# Designing a minibinder against a Stage 0 sporulation protein A homolog

Our target is the Stage 0 sporulation protein A homolog from Peptococcaceae.

Target sequence: MARIAIVEDFPAIRELYKYALEPMQAVIQDYPTGSEAIKQLPDFGPDLLILDHRLPDMTGNAIIEHLPQIQSIPIIVISGYLDPEILPRYESLGVSKILAKPIDLALLLEQVSQLLNSAAPS

Starting minibinder: DEIKEAIIYVEFLLKRLDSPENDRIAKRFKEELEDLLERLKFLLEKKDEDDDEELEEEIERLFEQIRILMIMIRQYEKFRKKRKKKKN

Backbone model:
């Protein structure tokens, strides 16, 4: 059973992501801040990380930089702003996908499924 | 006044989300919008009395939160319609 971590400030958006991901039948843990994620992600041991770029206390890249072993799993970054510096930074950190807001929830499910399953359609 | 305009906008979103009581996700959105509305009304009173930089930063954070919630409510409504269509 896959373990998915979500880092997102807004409770309603965290609930919405979990709703969209219900077909995965995954264990999902969500975190409202970067600090909470840094503290708890090692113990949770996710197979995939969904990470908002803008969090109340830091940007998403800081989480990856504080937890370099998280680079061993697929990471999806969600960003409302596509600064030219954001893309190379996350690519250098090994991020698997960067998705723009407003998020297409069907696309999110497809990308999560594809990244977690080797047999996923391409 | 920007705060008053934001209050009107949040009230509009609340009316749009006046949907069935068994919609757990819509209920969560309503709760967050109601909290934002209460905070905006408080800040409207406080901005007139205290004009400091920390208060203005909080107002800007609330405006950003409203914008994000609006986008995600629209995505939820679209996604919900697709799932209801499959069920029917």
């Amino acid at each position: 059973m896959a373990r998915i971590a979500i880092v997102e400030d807004f409770p309603a958006i965290r609930e919405l992501y979990k709703y969209a991901l219900e077909p995965m039948q995954a264990v999902i843990q969500d975190y409202p801040t970067g600090s909470e994620a840094i503290k708890q992600l090692p113990d949770f041991g996710p197979d995939l990380l969904i990470l908002d770029h803008r969090l109340p206390d830091m940007t998403g890249n800081a989480i990856i930089e504080h937890l370099p072993q998280i680079q061993s799993i697929p990471i999806i970054v969600i960003s409302g702003y596509l600064d030219p510096e954001i893309l190379p930074r996350y690519e250098s950190l090994g991020v698997s996908k960067i998705l723009a807001k407003p998020i297409d929830l069907a696309l999110l499910l497809e990308q999560v499924s594809q990244l977690l399953n080797s047999a996923a359609p391409s | 006044d920007e705060i008053k305009e934001a209050i009107i906008y949040v009230e509009f979103l609340l009316k749009r989300l006046d949907s069935p009581e068994n919609d757990r996700i819509a209920k969560r959105f309503k709760e967050e919008l109601e909290d934002l509305l209460e905070r905006l009304k408080f800040l409207l009173e406080k901005k007139d009395e205290d004009d400091d930089e920390e208060l203005e930063e909080e107002i800007e954070r609330l405006f950003e939160q409203i914008r994000i919630l609006m986008i995600m409510i629209r995505q939820y409504e679209k996604f919900r319609k697709k799932r209801k269509k499959k069920k029917n």

Every structure and every change in binding here comes from computation, not from measurement.

## The binder's second and third helices

We begin with Met72→Tyr, in the binder's third helix, and predicted affinity is higher. Methionine rests against the target's Ile13 and Leu16. Tyrosine keeps those and reaches on to Tyr17, Lys101, Pro102 and Ile103, hydrogen bonding to Tyr17 and the Ile103 backbone. The binder's Ile25 loses touch with Leu16, but the broad ring probably makes up for that by filling the space between the target's helix and loop. This variant becomes the incumbent, the design that receives the next swaps.

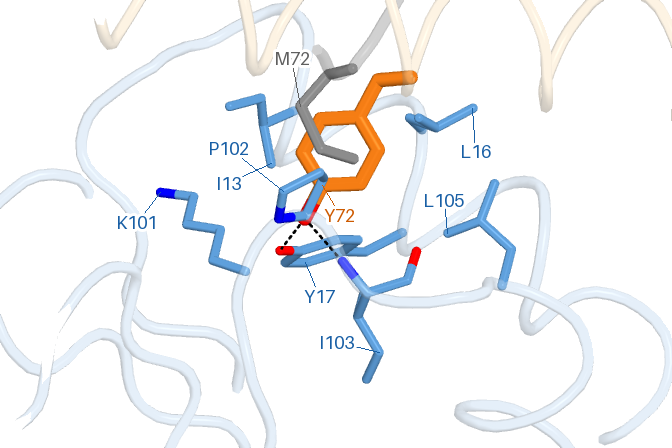
Met72→Tyr among the target's Ile13, Leu16, Tyr17 and Lys101 to Ile103, with the old side chain gray, the new one orange and target residues blue. Throughout, dashed lines are the polar contacts of just the one model drawn; the description keeps to bonds found in a majority of the models.

Now take Ile25→Phe with Leu69→Val. This variant scores far below the incumbent. Ile25, in the second helix, had been lying against the target's Glu15 and Tyr19, while Leu69 only grazed Ile13. The new complex cannot be modelled reliably, so although a bulky ring at 25 might crowd the interface, we cannot assign the loss to either swap.

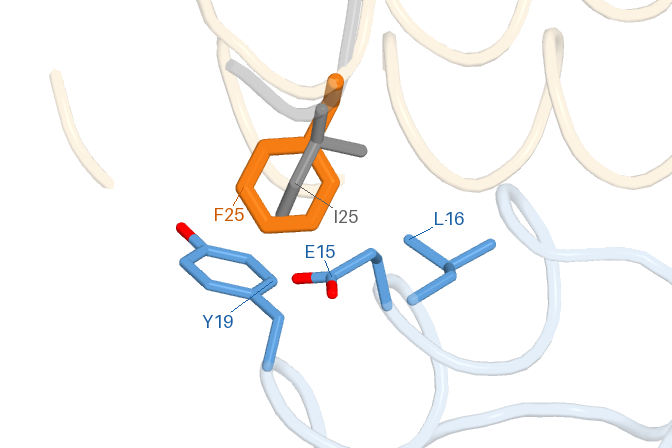
Ile25→Phe beside the target's Glu15, Leu16 and Tyr19.

The combination of Phe29→Ala, Glu64→His, Tyr72→Phe and Arg83→Tyr is computed to be highly unfavorable. It removes the ring that covers the target's Ala12, the hydroxyl at 72, and the arginine that pairs with the target's Glu22; Glu64 had only brushed Gly80. With no trustworthy placement of the binder, we cannot say which change matters.

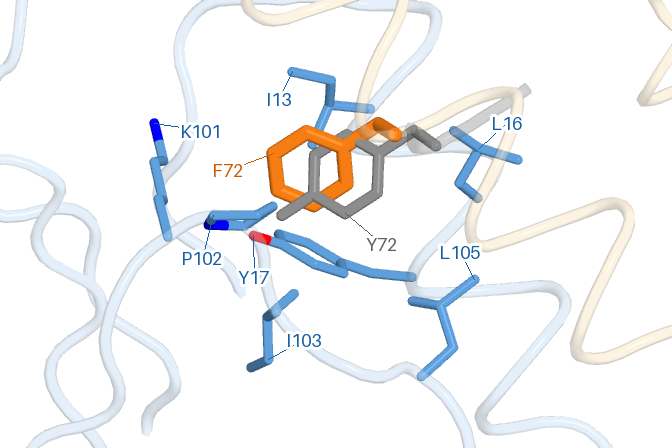
Tyr72→Phe with the target's Ile13, Leu16, Tyr17, Lys101 to Ile103 and Leu105.

## Around the target's Tyr19 and Arg54

With Arg83→Trp alone, predicted affinity is lower. Near the end of the third helix, arginine lies along the target's Tyr19, hydrogen bonds to its backbone and forms a salt bridge with Glu22. Tryptophan hardly reaches Tyr19 and makes neither polar contact. A flexible, positive side chain seems to suit this spot better than a rigid ring.

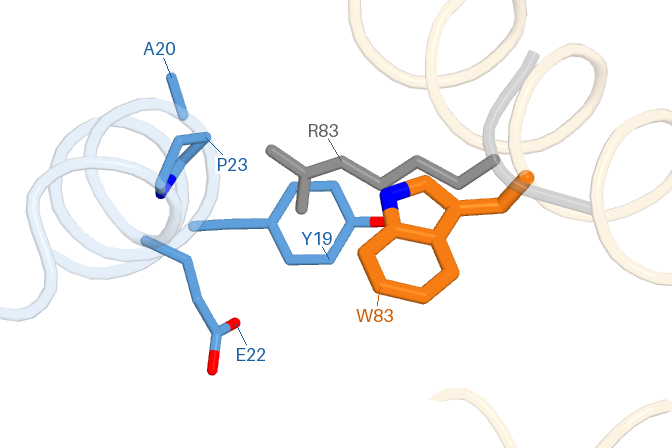
Arg83→Trp near the target's Tyr19, Ala20, Glu22 and Pro23.

Gln65→Asp, earlier in the same helix, scores far above the incumbent. Both side chains sit against the target's Phe10, but aspartate adds a salt bridge to Arg54. The binder's Glu32 also gains contact with Pro11, and its Leu36 with Phe10. The likely explanation is that a short acid answers the arginine's charge while letting the second helix settle in. We carry Asp65 forward.

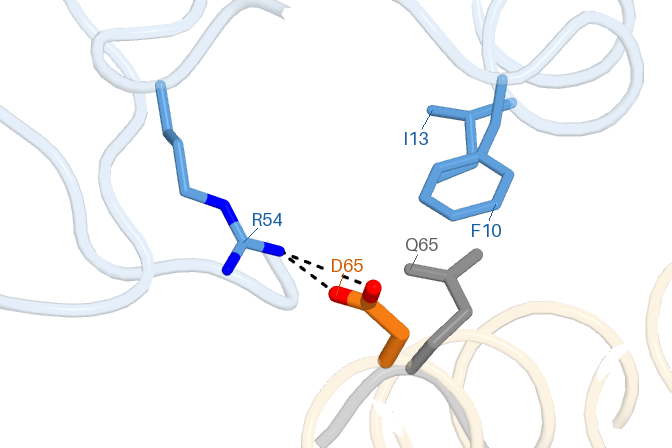
Gln65→Asp with the target's Phe10, Ile13 and Arg54.

Next come Phe29→Tyr, Asp65→Phe, Arg67→Leu and Arg83→Phe, and predicted affinity is much lower. The model no longer places the binder with any certainty. Phe29 had touched the target's Ala12 and Leu16, and Arg67 had no steady partner. Asp65 and Arg83 had formed salt bridges to Arg54 and Glu22, which phenylalanine cannot do. That is a plausible cause, though no swap is isolated.

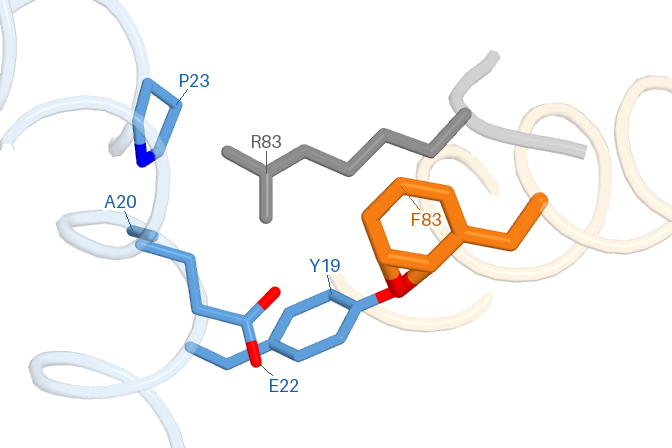
Arg83→Phe beside the target's Tyr19, Ala20, Glu22 and Pro23.

A variant with Glu64→Ile, Asp65→Met, Tyr72→Phe and Arg83→Leu lands far below the incumbent in score. Glu64 had no lasting contact, but the other swaps give up the same salt bridges, along with the tyrosine's hydrogen bonds. Again there is no dependable complex to inspect. We can only suspect that nonpolar side chains are poor substitutes opposite the target's charges.

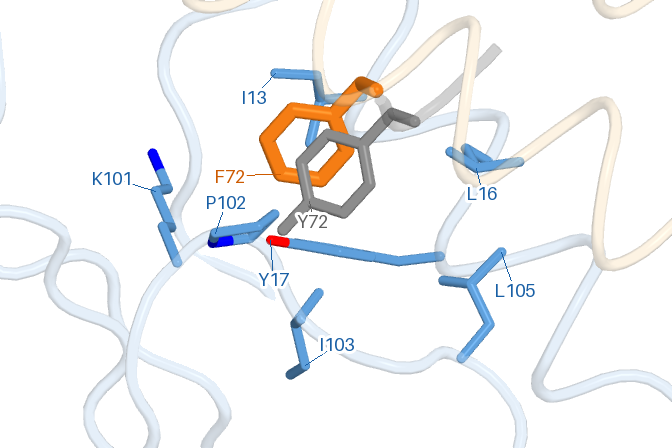
Tyr72→Phe amid the target's Ile13, Leu16, Tyr17, Lys101 to Ile103 and Leu105.

Together, Arg28→Leu, Glu32→Asp, Arg61→Tyr and Arg80→Lys are computed to be favorable. Leu28 keeps arginine's contacts with the target's Pro11 and Ala12 and adds Glu15. Asp32 retains the hydrogen bond to the Ala12 backbone, while its packing shifts from Pro11 and Ala12 to Phe10. Arg61 had put a positive charge close to the target's Arg54, whereas Tyr61 lies against that residue. Lys80, like the arginine before it, only skims Tyr19.

Relief of charge repulsion may help, but the credit belongs to the group, and all four swaps enter the incumbent.

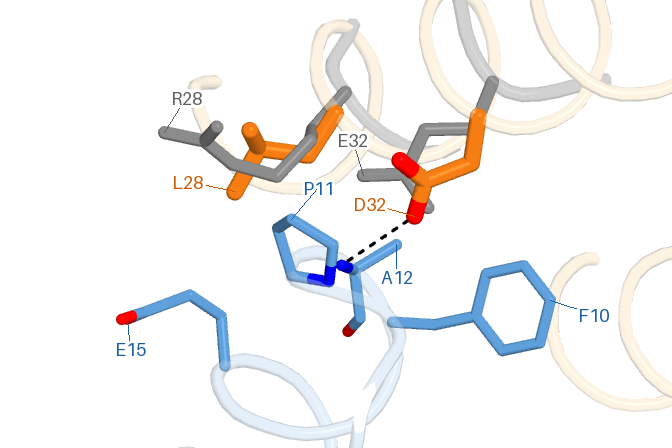
Arg28→Leu and Glu32→Asp with the target's Phe10, Pro11, Ala12 and Glu15.

## Along the target's loop toward Leu105

Phe79→Glu leaves predicted affinity essentially unchanged. The ring touches the target's Tyr19, Ala20 and Leu105, and glutamate keeps only Tyr19. The binder's Arg83 also loses its hydrogen bond to Ala20 and its contact with Pro23. These contacts apparently contribute little, or something unseen offsets their loss. The incumbent keeps Phe79.

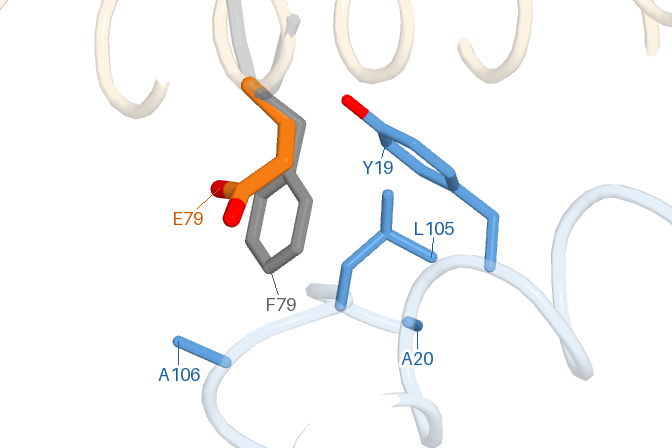
Phe79→Glu near the target's Tyr19, Ala20, Leu105 and Ala106.

For Phe29→Met, Asp32→Arg, Glu64→Ile and Gln75→Glu, the computed effect is strongly unfavorable. Gln75 hydrogen bonds to the backbone of the target's Ile103 and Leu105. Glutamate still touches Leu105, but loses those bonds and brings a negative charge close to Asp104. Met29 keeps Leu16 but lets go of Ala12, and Arg32 loses the bond to the Ala12 backbone. Ile64 picks up Tyr81.

Meanwhile, the binder's Leu36 and Asp65 come away from Phe10, and Leu69 from Ile13. Repulsion and lost backbone bonds could both contribute, and we cannot separate them.

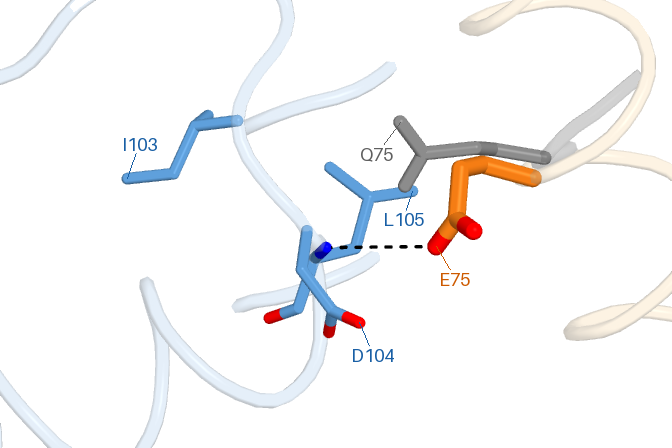
Gln75→Glu beside the target's Ile103, Asp104 and Leu105.

Here is Tyr72→Phe by itself, and it scores about level with the incumbent. Phenylalanine gives up the hydrogen bonds to the target's Tyr17 and Ile103, but keeps all the packing and adds Leu105. So the advantage over methionine probably comes mainly from the ring. This also suggests that the missing hydroxyl does not, on its own, explain the earlier combinations containing this swap. Tyr72 stays.

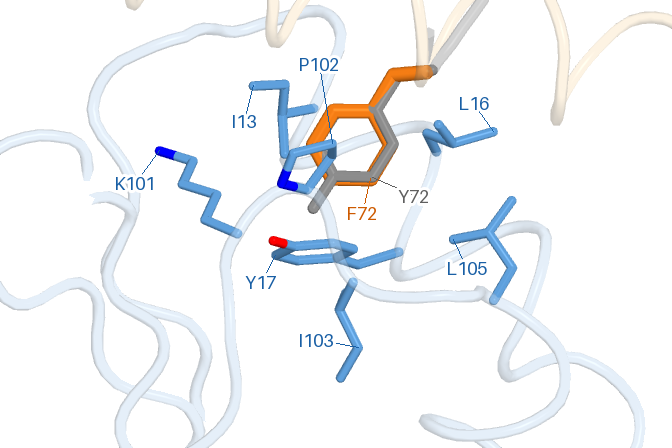
Tyr72→Phe surrounded by the target's Ile13, Leu16, Tyr17, Lys101 to Ile103 and Leu105.

## The Phe10 patch and the surrounding positions

Asp65→His is computed to be unfavorable. Histidine still meets the target's Phe10, but the salt bridge to Arg54 is gone. The binder's Phe29 also loses Leu16, and its Leu69 loses Phe10. Glutamine and histidine both touch Phe10 and both score below aspartate, which points to the negative charge as the valuable feature here.

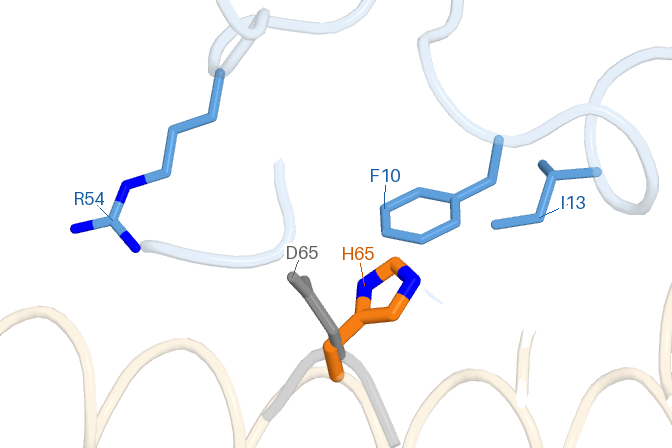
Asp65→His with the target's Phe10, Ile13 and Arg54.

When we pair Ile68→Leu with Tyr76→Leu, predicted affinity is lower. Position 68 still meets the target's Lys101 and Pro102, and position 76 still meets Leu16 and Tyr19, so the contacts do not explain the drop. Leucine may cover less surface than the tyrosine ring, but these swaps arrive together.

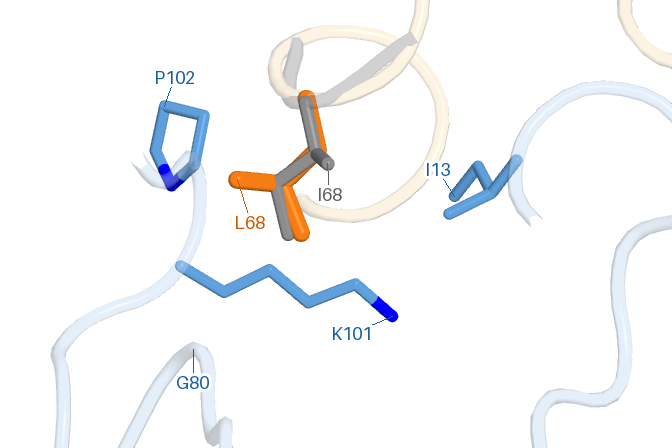
Ile68→Leu near the target's Ile13, Gly80, Lys101 and Pro102.

Pro20→Lys, in a loop of the binder, scores much the same as the incumbent. Neither side chain makes steady contact with the target, which fits an indifferent result. Proline remains.

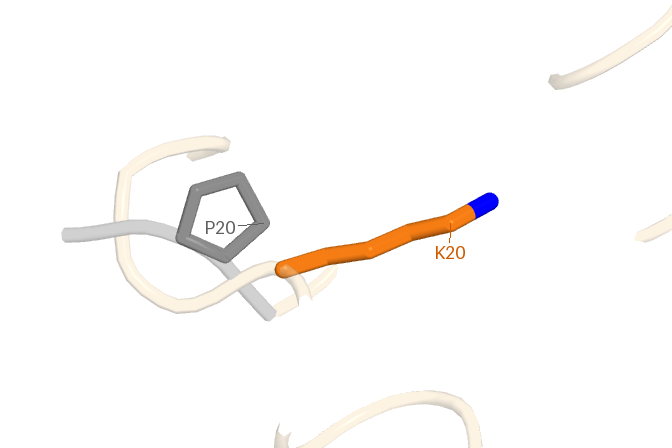
Pro20→Lys, with no target residue close enough to be drawn.

The Leu69→Arg variant scores below the incumbent. In the third helix, leucine nestles against the target's Phe10 and Ile13; arginine keeps only Phe10. The binder's Leu36 and Asp65 also lose Phe10, and Asp32 loses its hydrogen bond to Ala12. A long, charged side chain seems to unsettle this nonpolar patch, taking neighboring contacts with it.

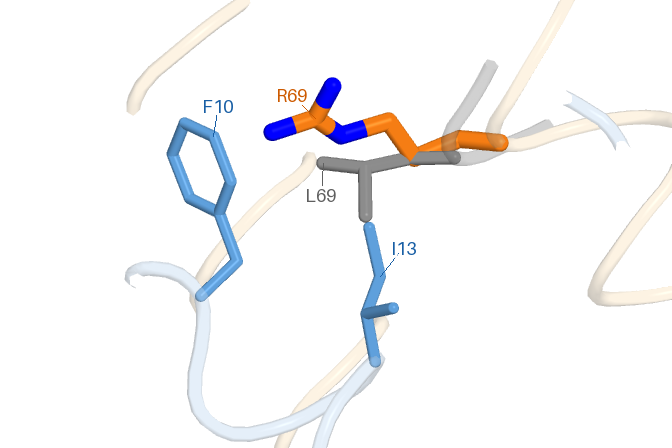
Leu69→Arg beside the target's Phe10 and Ile13.

With Met70→Arg and Lys80→Glu, predicted affinity is higher. Position 70 has no steady target contact before or after. At 80, lysine only grazes the target's Tyr19, while glutamate hydrogen bonds to it. There are losses too: the binder's Phe29 leaves Leu16, Phe79 leaves Ala20, and Arg83 loses its bond to the Tyr19 backbone. The new hydrogen bond is a reasonable explanation, though Arg70 could act indirectly. Both swaps join the incumbent.

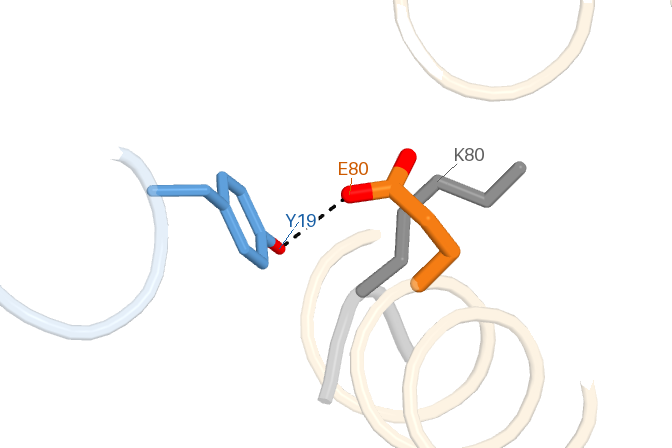
Lys80→Glu next to the target's Tyr19.

Ile68→Ser is computed to be roughly neutral. The small serine keeps the target's Pro102 but no longer reaches Lys101, and the binder's Phe79 regains Ala20. Position 68 appears not to need a large nonpolar side chain. That hints that Tyr76→Leu was the costlier half of the earlier pair, although serine does not tell us how leucine fits at 68. Ile68 is retained.

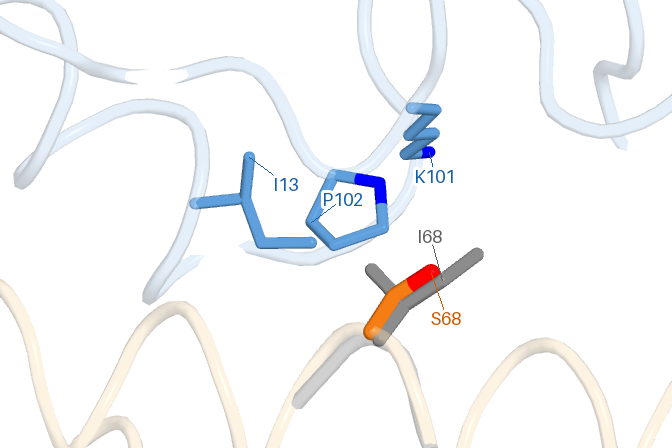
Ile68→Ser with the target's Ile13, Lys101 and Pro102.

## What the target asks of a binder

The best design is the incumbent that gained Arg70 and Glu80, and it also carries Leu28, Asp32, Tyr61, Asp65 and Tyr72. It scores far above the starting minibinder, and its interface is predicted with confidence.

Final sequence: DEIKEAIIYVEFLLKRLDSPENDRIAKLFKEDLEDLLERLKFLLEKKDEDDDEELEEEIEYLFEDIRILRIYIRQYEKFEKKRKKKKN

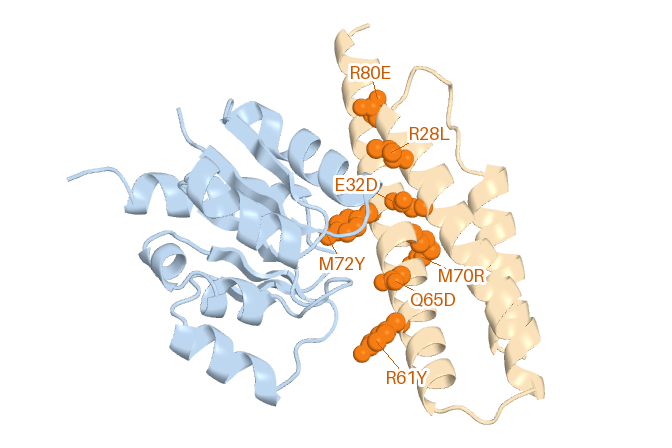
The whole final complex, with the target pale blue, the binder pale orange and side chains that differ from the start as orange spheres.

The clearest preferences come from single swaps. The predictions favor an aromatic ring at binder position 72, either tyrosine or phenylalanine, between the target's Ile13, Leu16 and Tyr17 and its Lys101 to Ile103 loop. They favor aspartate at 65, paired with the target's Arg54, and nonpolar leucine over arginine at 69, against Phe10 and Ile13.

Other positions are supported only by grouped swaps. The favored design has Leu28 over the target's Pro11 and Ala12, and Tyr61 against Arg54. Asp32 and Gln75 hydrogen bond to the target's backbone, and Glu80 to Tyr19. Ile25 and Phe29 cover the helix bearing Ala12 and Tyr19, as does Tyr76. Positions 20, 68 and 79 each tolerate the substitution tried alone there.

The predictions argue against giving up the acid at 65 or putting a long cation into the Phe10 patch. They also disfavor tryptophan at 83, although Arg83 is not among the final interface contacts. More tentatively, they favor keeping like charges apart: no arginine at 61 facing the target's Arg54, and no glutamate at 75 facing its Asp104.